Substitutions in a nanobody designed against a plasmid stabilization system protein

The target is a plasmid stabilization system protein, with this sequence: MSFQVRLNKKIRSILFSLPRSHQVRIGGLIDKLSENPYPSKARFVAISSANFDIKKCKGHQTRFRVQLGEYRLIYEVDEPNQLVLILKLDTRGDAY

The binder, a nanobody numbered sequentially along its chain, starts as: EVQLVESGGGLVQAGGSLRLSCVASGISIRRVRWAWYRQPPGNERDWVATIFAIIKFYADSVKGRFTVSRDNAKNTLYLQMNSLEPEDTATYYCWDGEANIWGQGTLVTVSS

This is the structural model for those sequences.
Amino acid sequence: MSFQVRLNKKIRSILFSLPRSHQVRIGGLIDKLSENPYPSKARFVAISSANFDIKKCKGHQTRFRVQLGEYRLIYEVDEPNQLVLILKLDTRGDAY
Amino acid sequence: EVQLVESGGGLVQAGGSLRLSCVASGISIRRVRWAWYRQPPGNERDWVATIFAIIKFYADSVKGRFTVSRDNAKNTLYLQMNSLEPEDTATYYCWDGEANIWGQGTLVTVSS
């Protein structure tokens, strides 16, 4: 039916350090992933849902990425176990 | 202004169950991060459980016994507490992680 979504303590720490608006957007993505973790073949999502541009990671069968403004989230789908593992959440503007 | 009101506390024998509720009032907004904390008598407030979107996190001391959940239509956070132990005796507080707002608490007493 729905997918369980998991993230480790390191990613949880990053997530909870983000501004509230980013946490809200990521929460919406997590809700979408729990229902359907795959890219949509249609360009539309439900009107009441935020749009997320999910792309498959090159060279991987079950790994996907989503750009969220200045942040990128990478996850893997374990369909036999109905599980989405969030692997990475990083900022793209954090050059030193 | 957001307010959080906890309820469902009371006296229960060890091994028993209780369900706590936390109703949020004020501006109707979707809450991404909600949590339960507890303060045992004479001790500091300890983290119990957090819900973030559909993801749930638990303190080791309650894992497998407590379940956090929410009903967005009712703006309510729940804590289902099973297999209660005397060490679970505490005032339980609801916390809104975005606004850093606490409820007034609900007392849970677990007798042996």

Every structure here, and every gain, loss or tie, is a computed estimate rather than a measurement.

Trial 1. Ala53Gly removes a methyl group in the binder's CDR2 loop that rests against the target's helical residues Gly27 and Ile30. Predicted binding moves sharply downward, so the parent sequence, meaning the best design so far, is unchanged. The variant cannot be placed reliably on the target. Glycine may both leave a gap and make the loop too flexible.

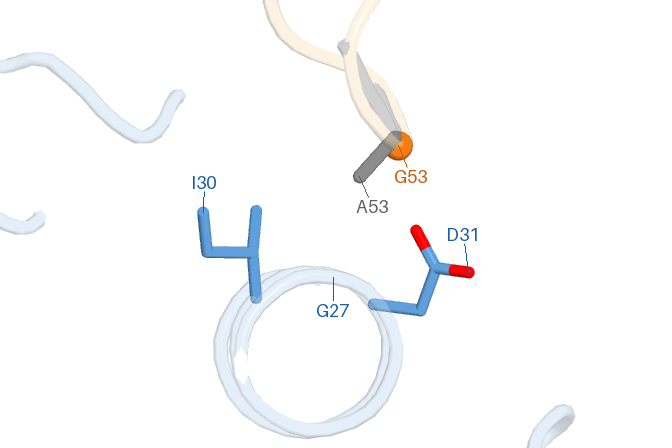
Ala53Gly, with the old side chain in gray, the new residue in orange, and target Gly27, Ile30 and Asp31 in blue. In every panel, a dashed line is a polar contact in that particular model; a bond that most other predictions lack is treated as absent in the text.

Trial 2. Phe57Met puts a flexible chain in place of a CDR2 ring that lies against target Leu7, Arg12 and Phe16. Relative to the parent sequence, the modelled interaction is much weaker, and the substitution is dropped. No dependable binding geometry emerges. Methionine is also hydrophobic, so the ring's flat, rigid shape probably matters.

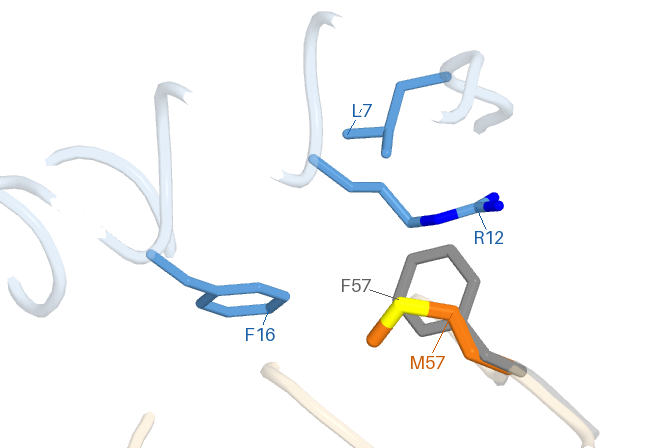
Phe57Met beside target Leu7, Arg12 and Phe16.

Trial 3. Phe52Tyr adds a hydroxyl to the CDR2 ring that sits among target Leu15, Phe16, Gln23, Ile26, Gly27 and Ile30. This form is predicted to perform far worse than the parent sequence and is discarded. Its contacts are uncertain, but a largely nonpolar pocket may offer the hydroxyl neither room nor a hydrogen-bond partner.

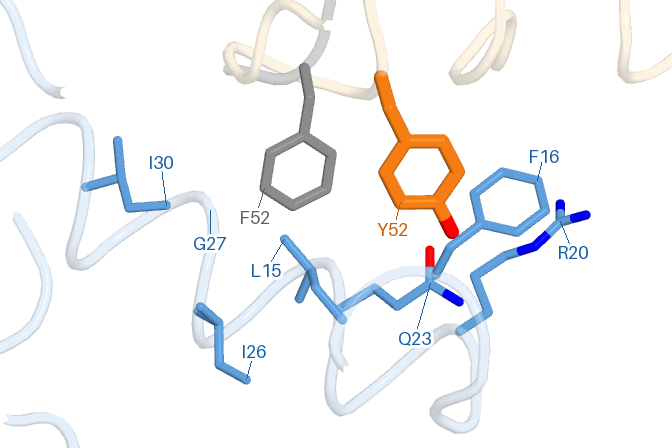
Phe52Tyr among target Leu15, Phe16, Gln23, Ile26, Gly27 and Ile30.

Trial 4. Arg33Trp replaces a CDR1 arginine that leans on target Phe16. The prediction classes it as strongly affinity-reducing, so arginine stays. There is no trustworthy model of the complex. Pairing two aromatic residues can be favorable, but the rigid indole may not fit where a slender arginine can bend.

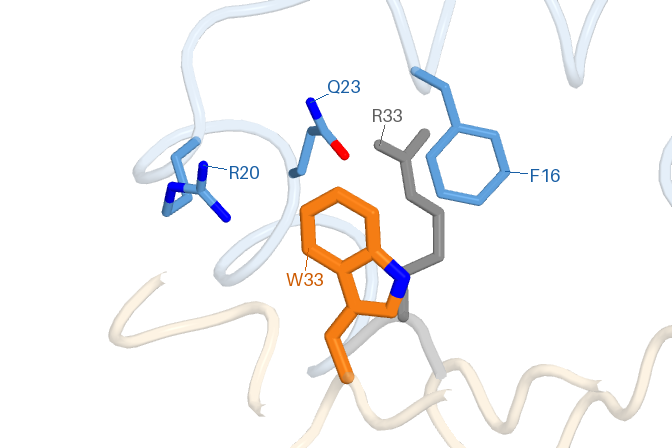
Arg33Trp near target Phe16, Arg20 and Gln23.

Trial 5. Ile55His changes a CDR2 residue that touches the target's Val5 in a strand, Leu7 in a loop and Ile30 in a helix. Computed binding falls steeply, and the parent sequence stands. The variant's placement is unresolved. Burying a polar imidazole among these aliphatic groups would probably cost hydrogen bonds to water with little in return.

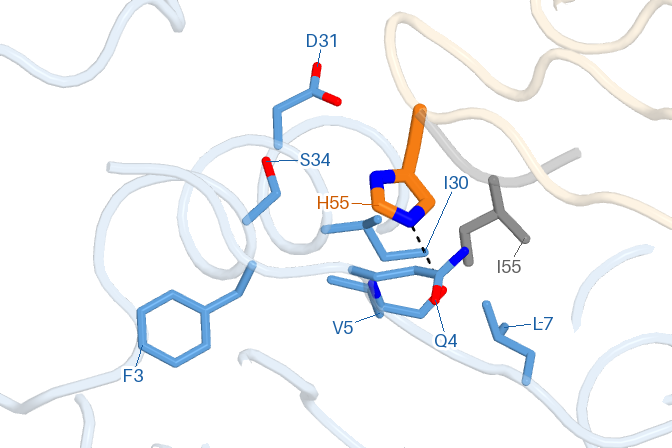
Ile55His with nearby target residues, including Val5, Leu7, Ile30 and Ser34.

Trial 6. Ile55Pro exchanges the same isoleucine, with its contacts to target Val5, Leu7 and Ile30, for a cyclic residue. The interaction is expected to be far weaker than that of the parent sequence, and proline is not kept. No reliable complex is predicted. Proline has less reach and restricts the backbone, so it may underfill the site or distort CDR2.

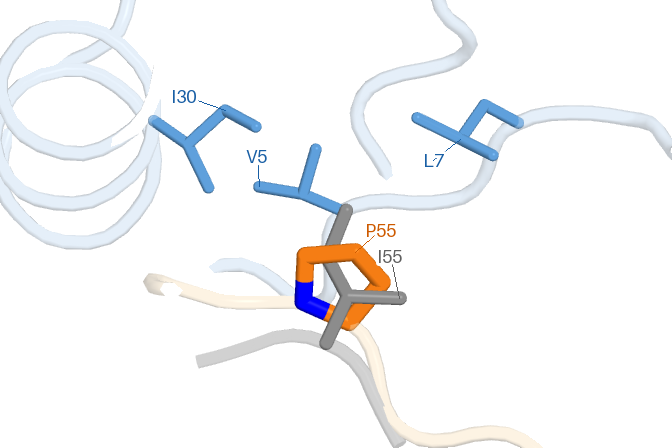
Ile55Pro laid onto the earlier design's pose, with target Val5, Leu7 and Ile30.

Trial 7. Phe57Tyr adds a hydroxyl to the binder ring that meets target Leu7, Arg12 and Phe16. In the prediction, this form performs worse than the parent sequence, and phenylalanine remains. The new contacts cannot be assigned with confidence. The loss is smaller than with methionine, suggesting that the ring helps but a polar tip is unwelcome.

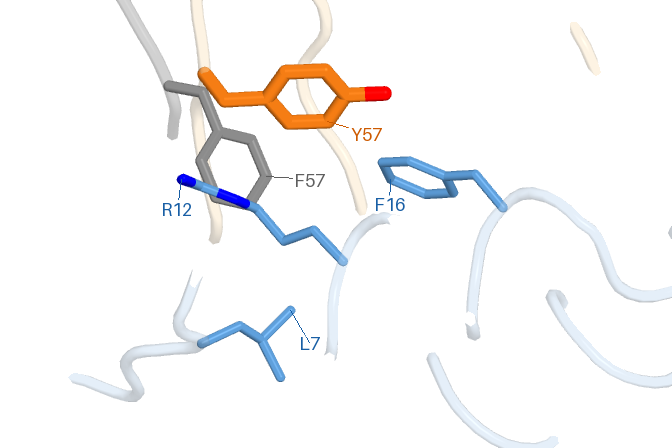
Phe57Tyr beside target Leu7, Arg12 and Phe16.

Trial 8. Ile55Phe places a larger hydrophobic group where the binder's isoleucine meets target Val5, Leu7 and Ile30. It is computed to be strongly affinity-reducing and is set aside. The variant finds no well-defined position on the target. Taken with histidine and proline, this suggests that the site needs isoleucine's branched shape as well as its nonpolar character.

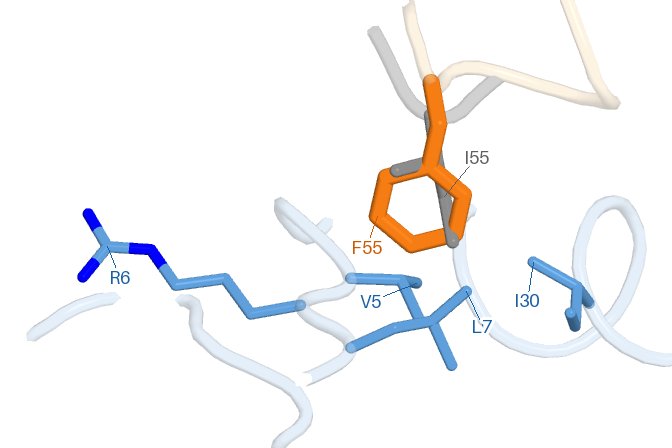
Ile55Phe near target Val5, Arg6, Leu7 and Ile30.

Trial 9. Phe52Leu substitutes a smaller aliphatic chain for the binder ring surrounded by target Leu15, Phe16, Gln23, Ile26, Gly27 and Ile30. Predicted binding drops a long way, leaving the parent sequence in place. The bound arrangement is uncertain. Where tyrosine may be too long or too polar, leucine probably fills too little of the pocket.

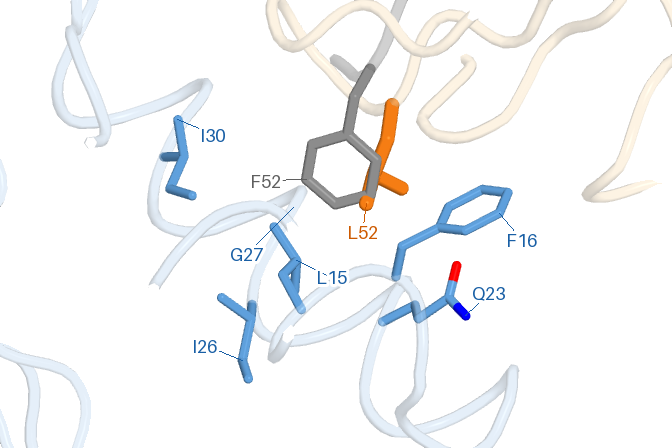
Phe52Leu among target Leu15, Phe16, Gln23, Ile26, Gly27 and Ile30.

Trial 10. Arg33Leu shortens and neutralizes the CDR1 side chain next to target Phe16. The modelled interaction is neither clearly stronger nor weaker, so the parent sequence keeps arginine. Leucine only grazes target Phe16, Arg20 and Gln23, while binder Trp95 gains contact with target Arg20 and binder Glu98 with target Val24. These gains may offset the looser fit. The positive charge appears dispensable, which points to bulk or shape as tryptophan's problem.

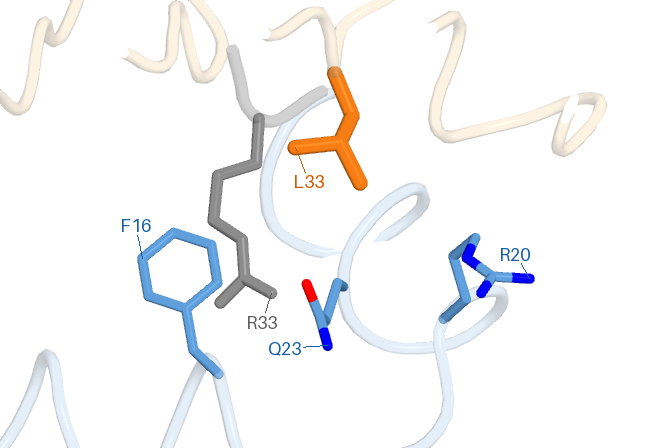
Arg33Leu near target Phe16, Arg20 and Gln23.

Trial 11. Asn100Asp introduces a negative charge at a CDR3 position that has no consistent contact with the target. This form is predicted to perform better and becomes the parent sequence. Asp100 lies against the target's helical Arg20 and forms a salt bridge with it. Because asparagine and aspartate are nearly the same size, charge complementarity is the likely reason.

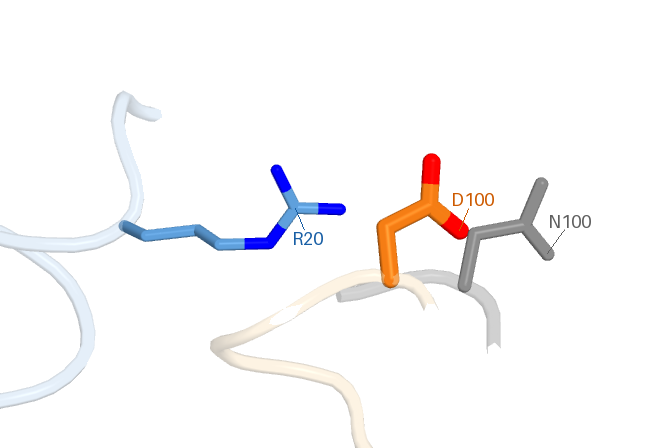
Asn100Asp beside target Arg20.

Trial 12. Ala53Ser adds a hydroxyl to the small CDR2 side chain facing target Gly27 and Ile30. It is classed as roughly neutral for predicted affinity and is not carried forward. Serine keeps both contacts and makes hydrogen bonds to the target's Gly27 backbone and to its Asp31. These bonds may only repay the cost of taking the hydroxyl out of water. Unlike glycine, serine retains the side-chain carbon that seems to matter here.

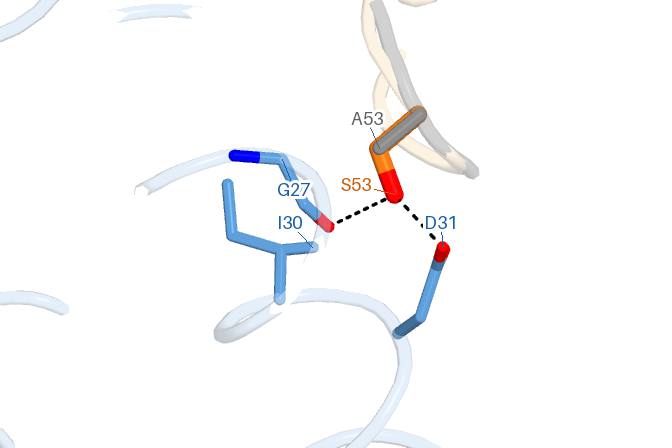
Ala53Ser facing target Gly27, Ile30 and Asp31.

Trial 13. Ile54Val trims one carbon from a CDR2 residue in contact with target Val5, Ile30 and Ser34. Computed binding moves upward, and Val54 joins Asp100 in the parent sequence. Valine only brushes target Val5, Ile30, Asp31 and Ser34, so the contacts do not explain the gain. Possibly the smaller side chain lets its neighbors settle more comfortably.

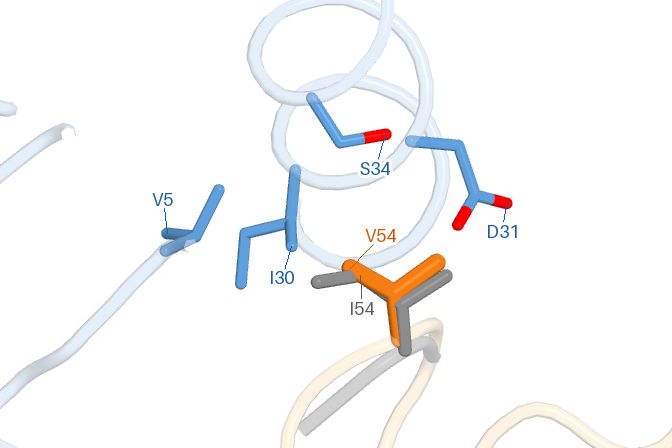
Ile54Val near target Val5, Ile30, Asp31 and Ser34.

Trial 14. Gly97His adds a side chain at a CDR3 position that hardly reaches target Arg20. Relative to the parent sequence, the predicted interaction is stronger, and His97 is carried forward with Val54 and Asp100. The histidine now rests against that arginine. Its ring probably supplies contact surface that glycine lacks, and it may also steady the loop.

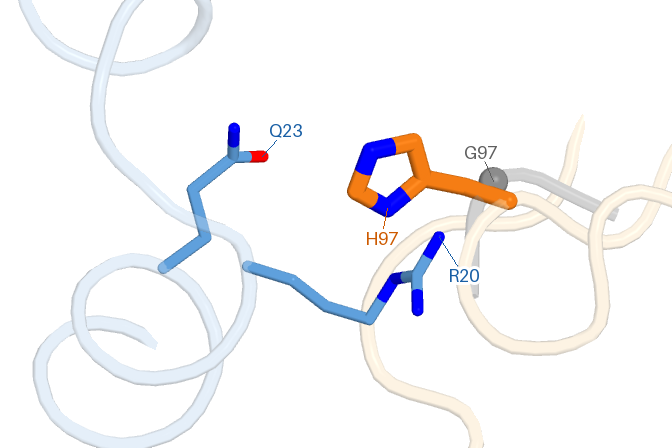
Gly97His beside target Arg20 and Gln23.

Trial 15. Ile55Phe recurs in the updated parent sequence, whose isoleucine still touches target Val5, Leu7 and Ile30. This form is expected to perform far worse and is again dropped. The ring keeps those partners and adds target Arg6, but two contacts present in the parent sequence disappear: binder Thr50 against target Phe16, and a salt bridge from binder framework residue Asp60 to target Lys9. The larger ring may shift the binder enough to spoil its fit elsewhere.

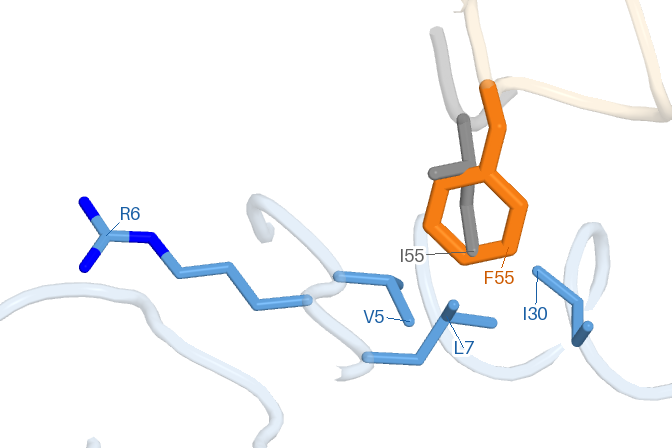
Ile55Phe with target Val5, Arg6, Leu7 and Ile30.

Trial 16. Phe52Gln puts a polar amide in place of the binder ring that contacts target Leu15, Phe16, Gln23, Gly27 and Ile30. The prediction marks it as strongly affinity-reducing, so phenylalanine stays. No convincing placement is found. Together with tyrosine and leucine, this suggests that the pocket needs both the size and the nonpolar surface of a phenyl ring.

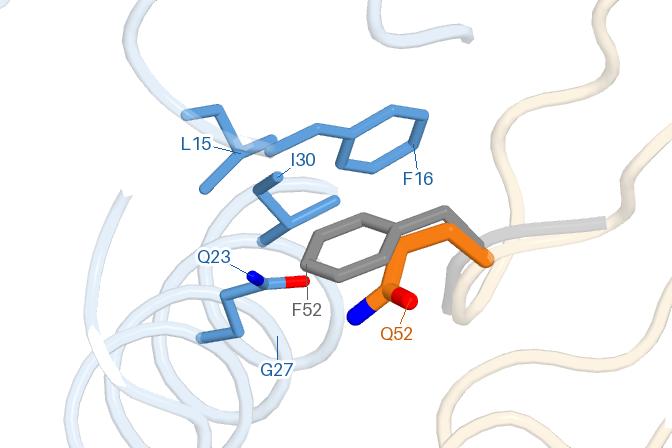
Phe52Gln laid onto the earlier design's pose, with target Leu15, Phe16, Gln23, Gly27 and Ile30.

Trial 17. Val32Tyr enlarges a CDR1 residue that sits against target Val24. Predicted binding goes down, and the parent sequence is retained. Tyrosine touches target Val24, Gly27 and Gly28, but the salt bridge between binder Asp60 and target Lys9 is lost. As in trial 15, extra bulk may buy local contact at the expense of the overall fit.

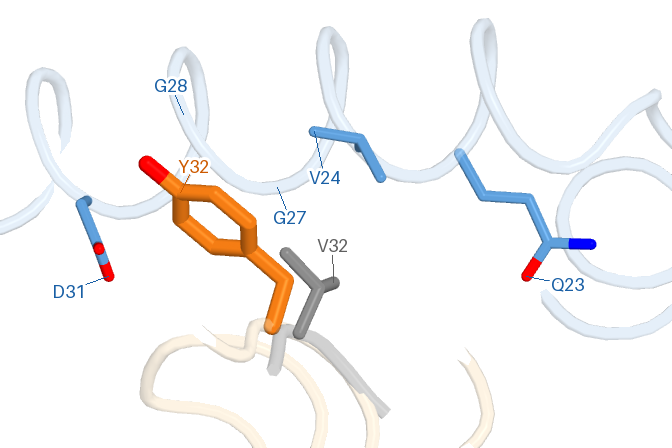
Val32Tyr near target Gln23, Val24, Gly27, Gly28 and Asp31.

Trial 18. Val32Ile adds one carbon to the same binder valine beside target Val24. The modelled interaction is about as strong as that of the parent sequence, which keeps valine. Isoleucine holds the contact with target Val24 and also reaches target Gly27. There appears to be room for a modest extension, but little to gain from it.

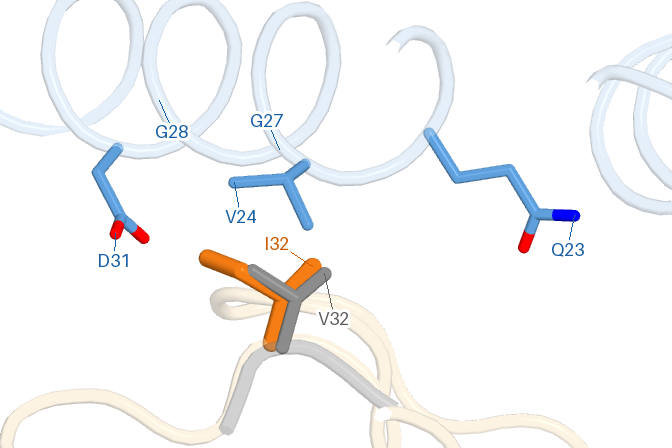
Val32Ile near target Gln23, Val24, Gly27, Gly28 and Asp31.

The best design overall is Ile54Val + Gly97His + Asn100Asp, with this sequence: EVQLVESGGGLVQAGGSLRLSCVASGISIRRVRWAWYRQPPGNERDWVATIFAVIKFYADSVKGRFTVSRDNAKNTLYLQMNSLEPEDTATYYCWDHEADIWGQGTLVTVSS

It is predicted to bind far better than the starting design, although its modelled interface is only moderately certain.

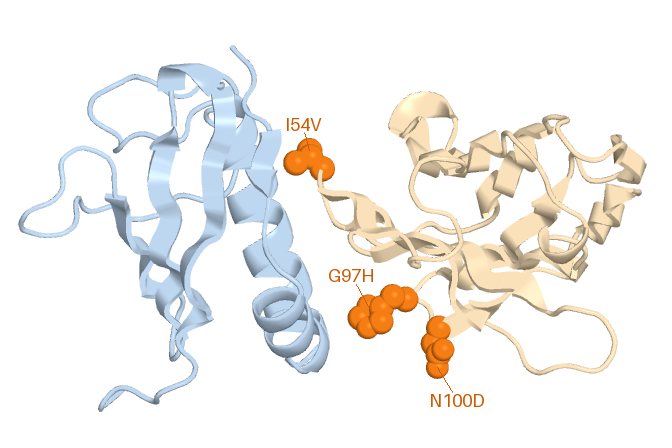
The whole final complex, with the target in pale blue, the binder in pale orange, and the side chains from Ile54Val + Gly97His + Asn100Asp as orange spheres.

Against this target, the predictions favor a closely fitted hydrophobic CDR2. Binder position 52 prefers phenylalanine among target Leu15, Phe16, Gln23, Gly27 and Ile30, and position 57 prefers it against target Leu7, Arg12 and Phe16. Position 55 prefers isoleucine against target Val5, Leu7 and Ile30. Every replacement tried at these three positions lowers predicted binding. Binder position 53 suits a small side chain, alanine or serine, and position 54 does better with valine than with isoleucine. CDR1 is more tolerant, accepting valine or isoleucine at 32 and arginine or leucine at 33.

The predictions also favor a CDR3 that engages target Arg20, with histidine at 97 and aspartate at 100. In the final model, however, binder His97 and Glu98 hold that arginine and the Asp100 salt bridge is no longer evident, so nearby negative charge may matter more than one fixed pairing. The changes to avoid are polar or differently shaped side chains at binder positions 52, 55 and 57, glycine at 53, and large aromatic rings at 32 and 33. Added bulk deserves caution even when it makes new contacts, since predicted losses at 32 and 55 coincide with breaking the salt bridge from binder Asp60 to target Lys9.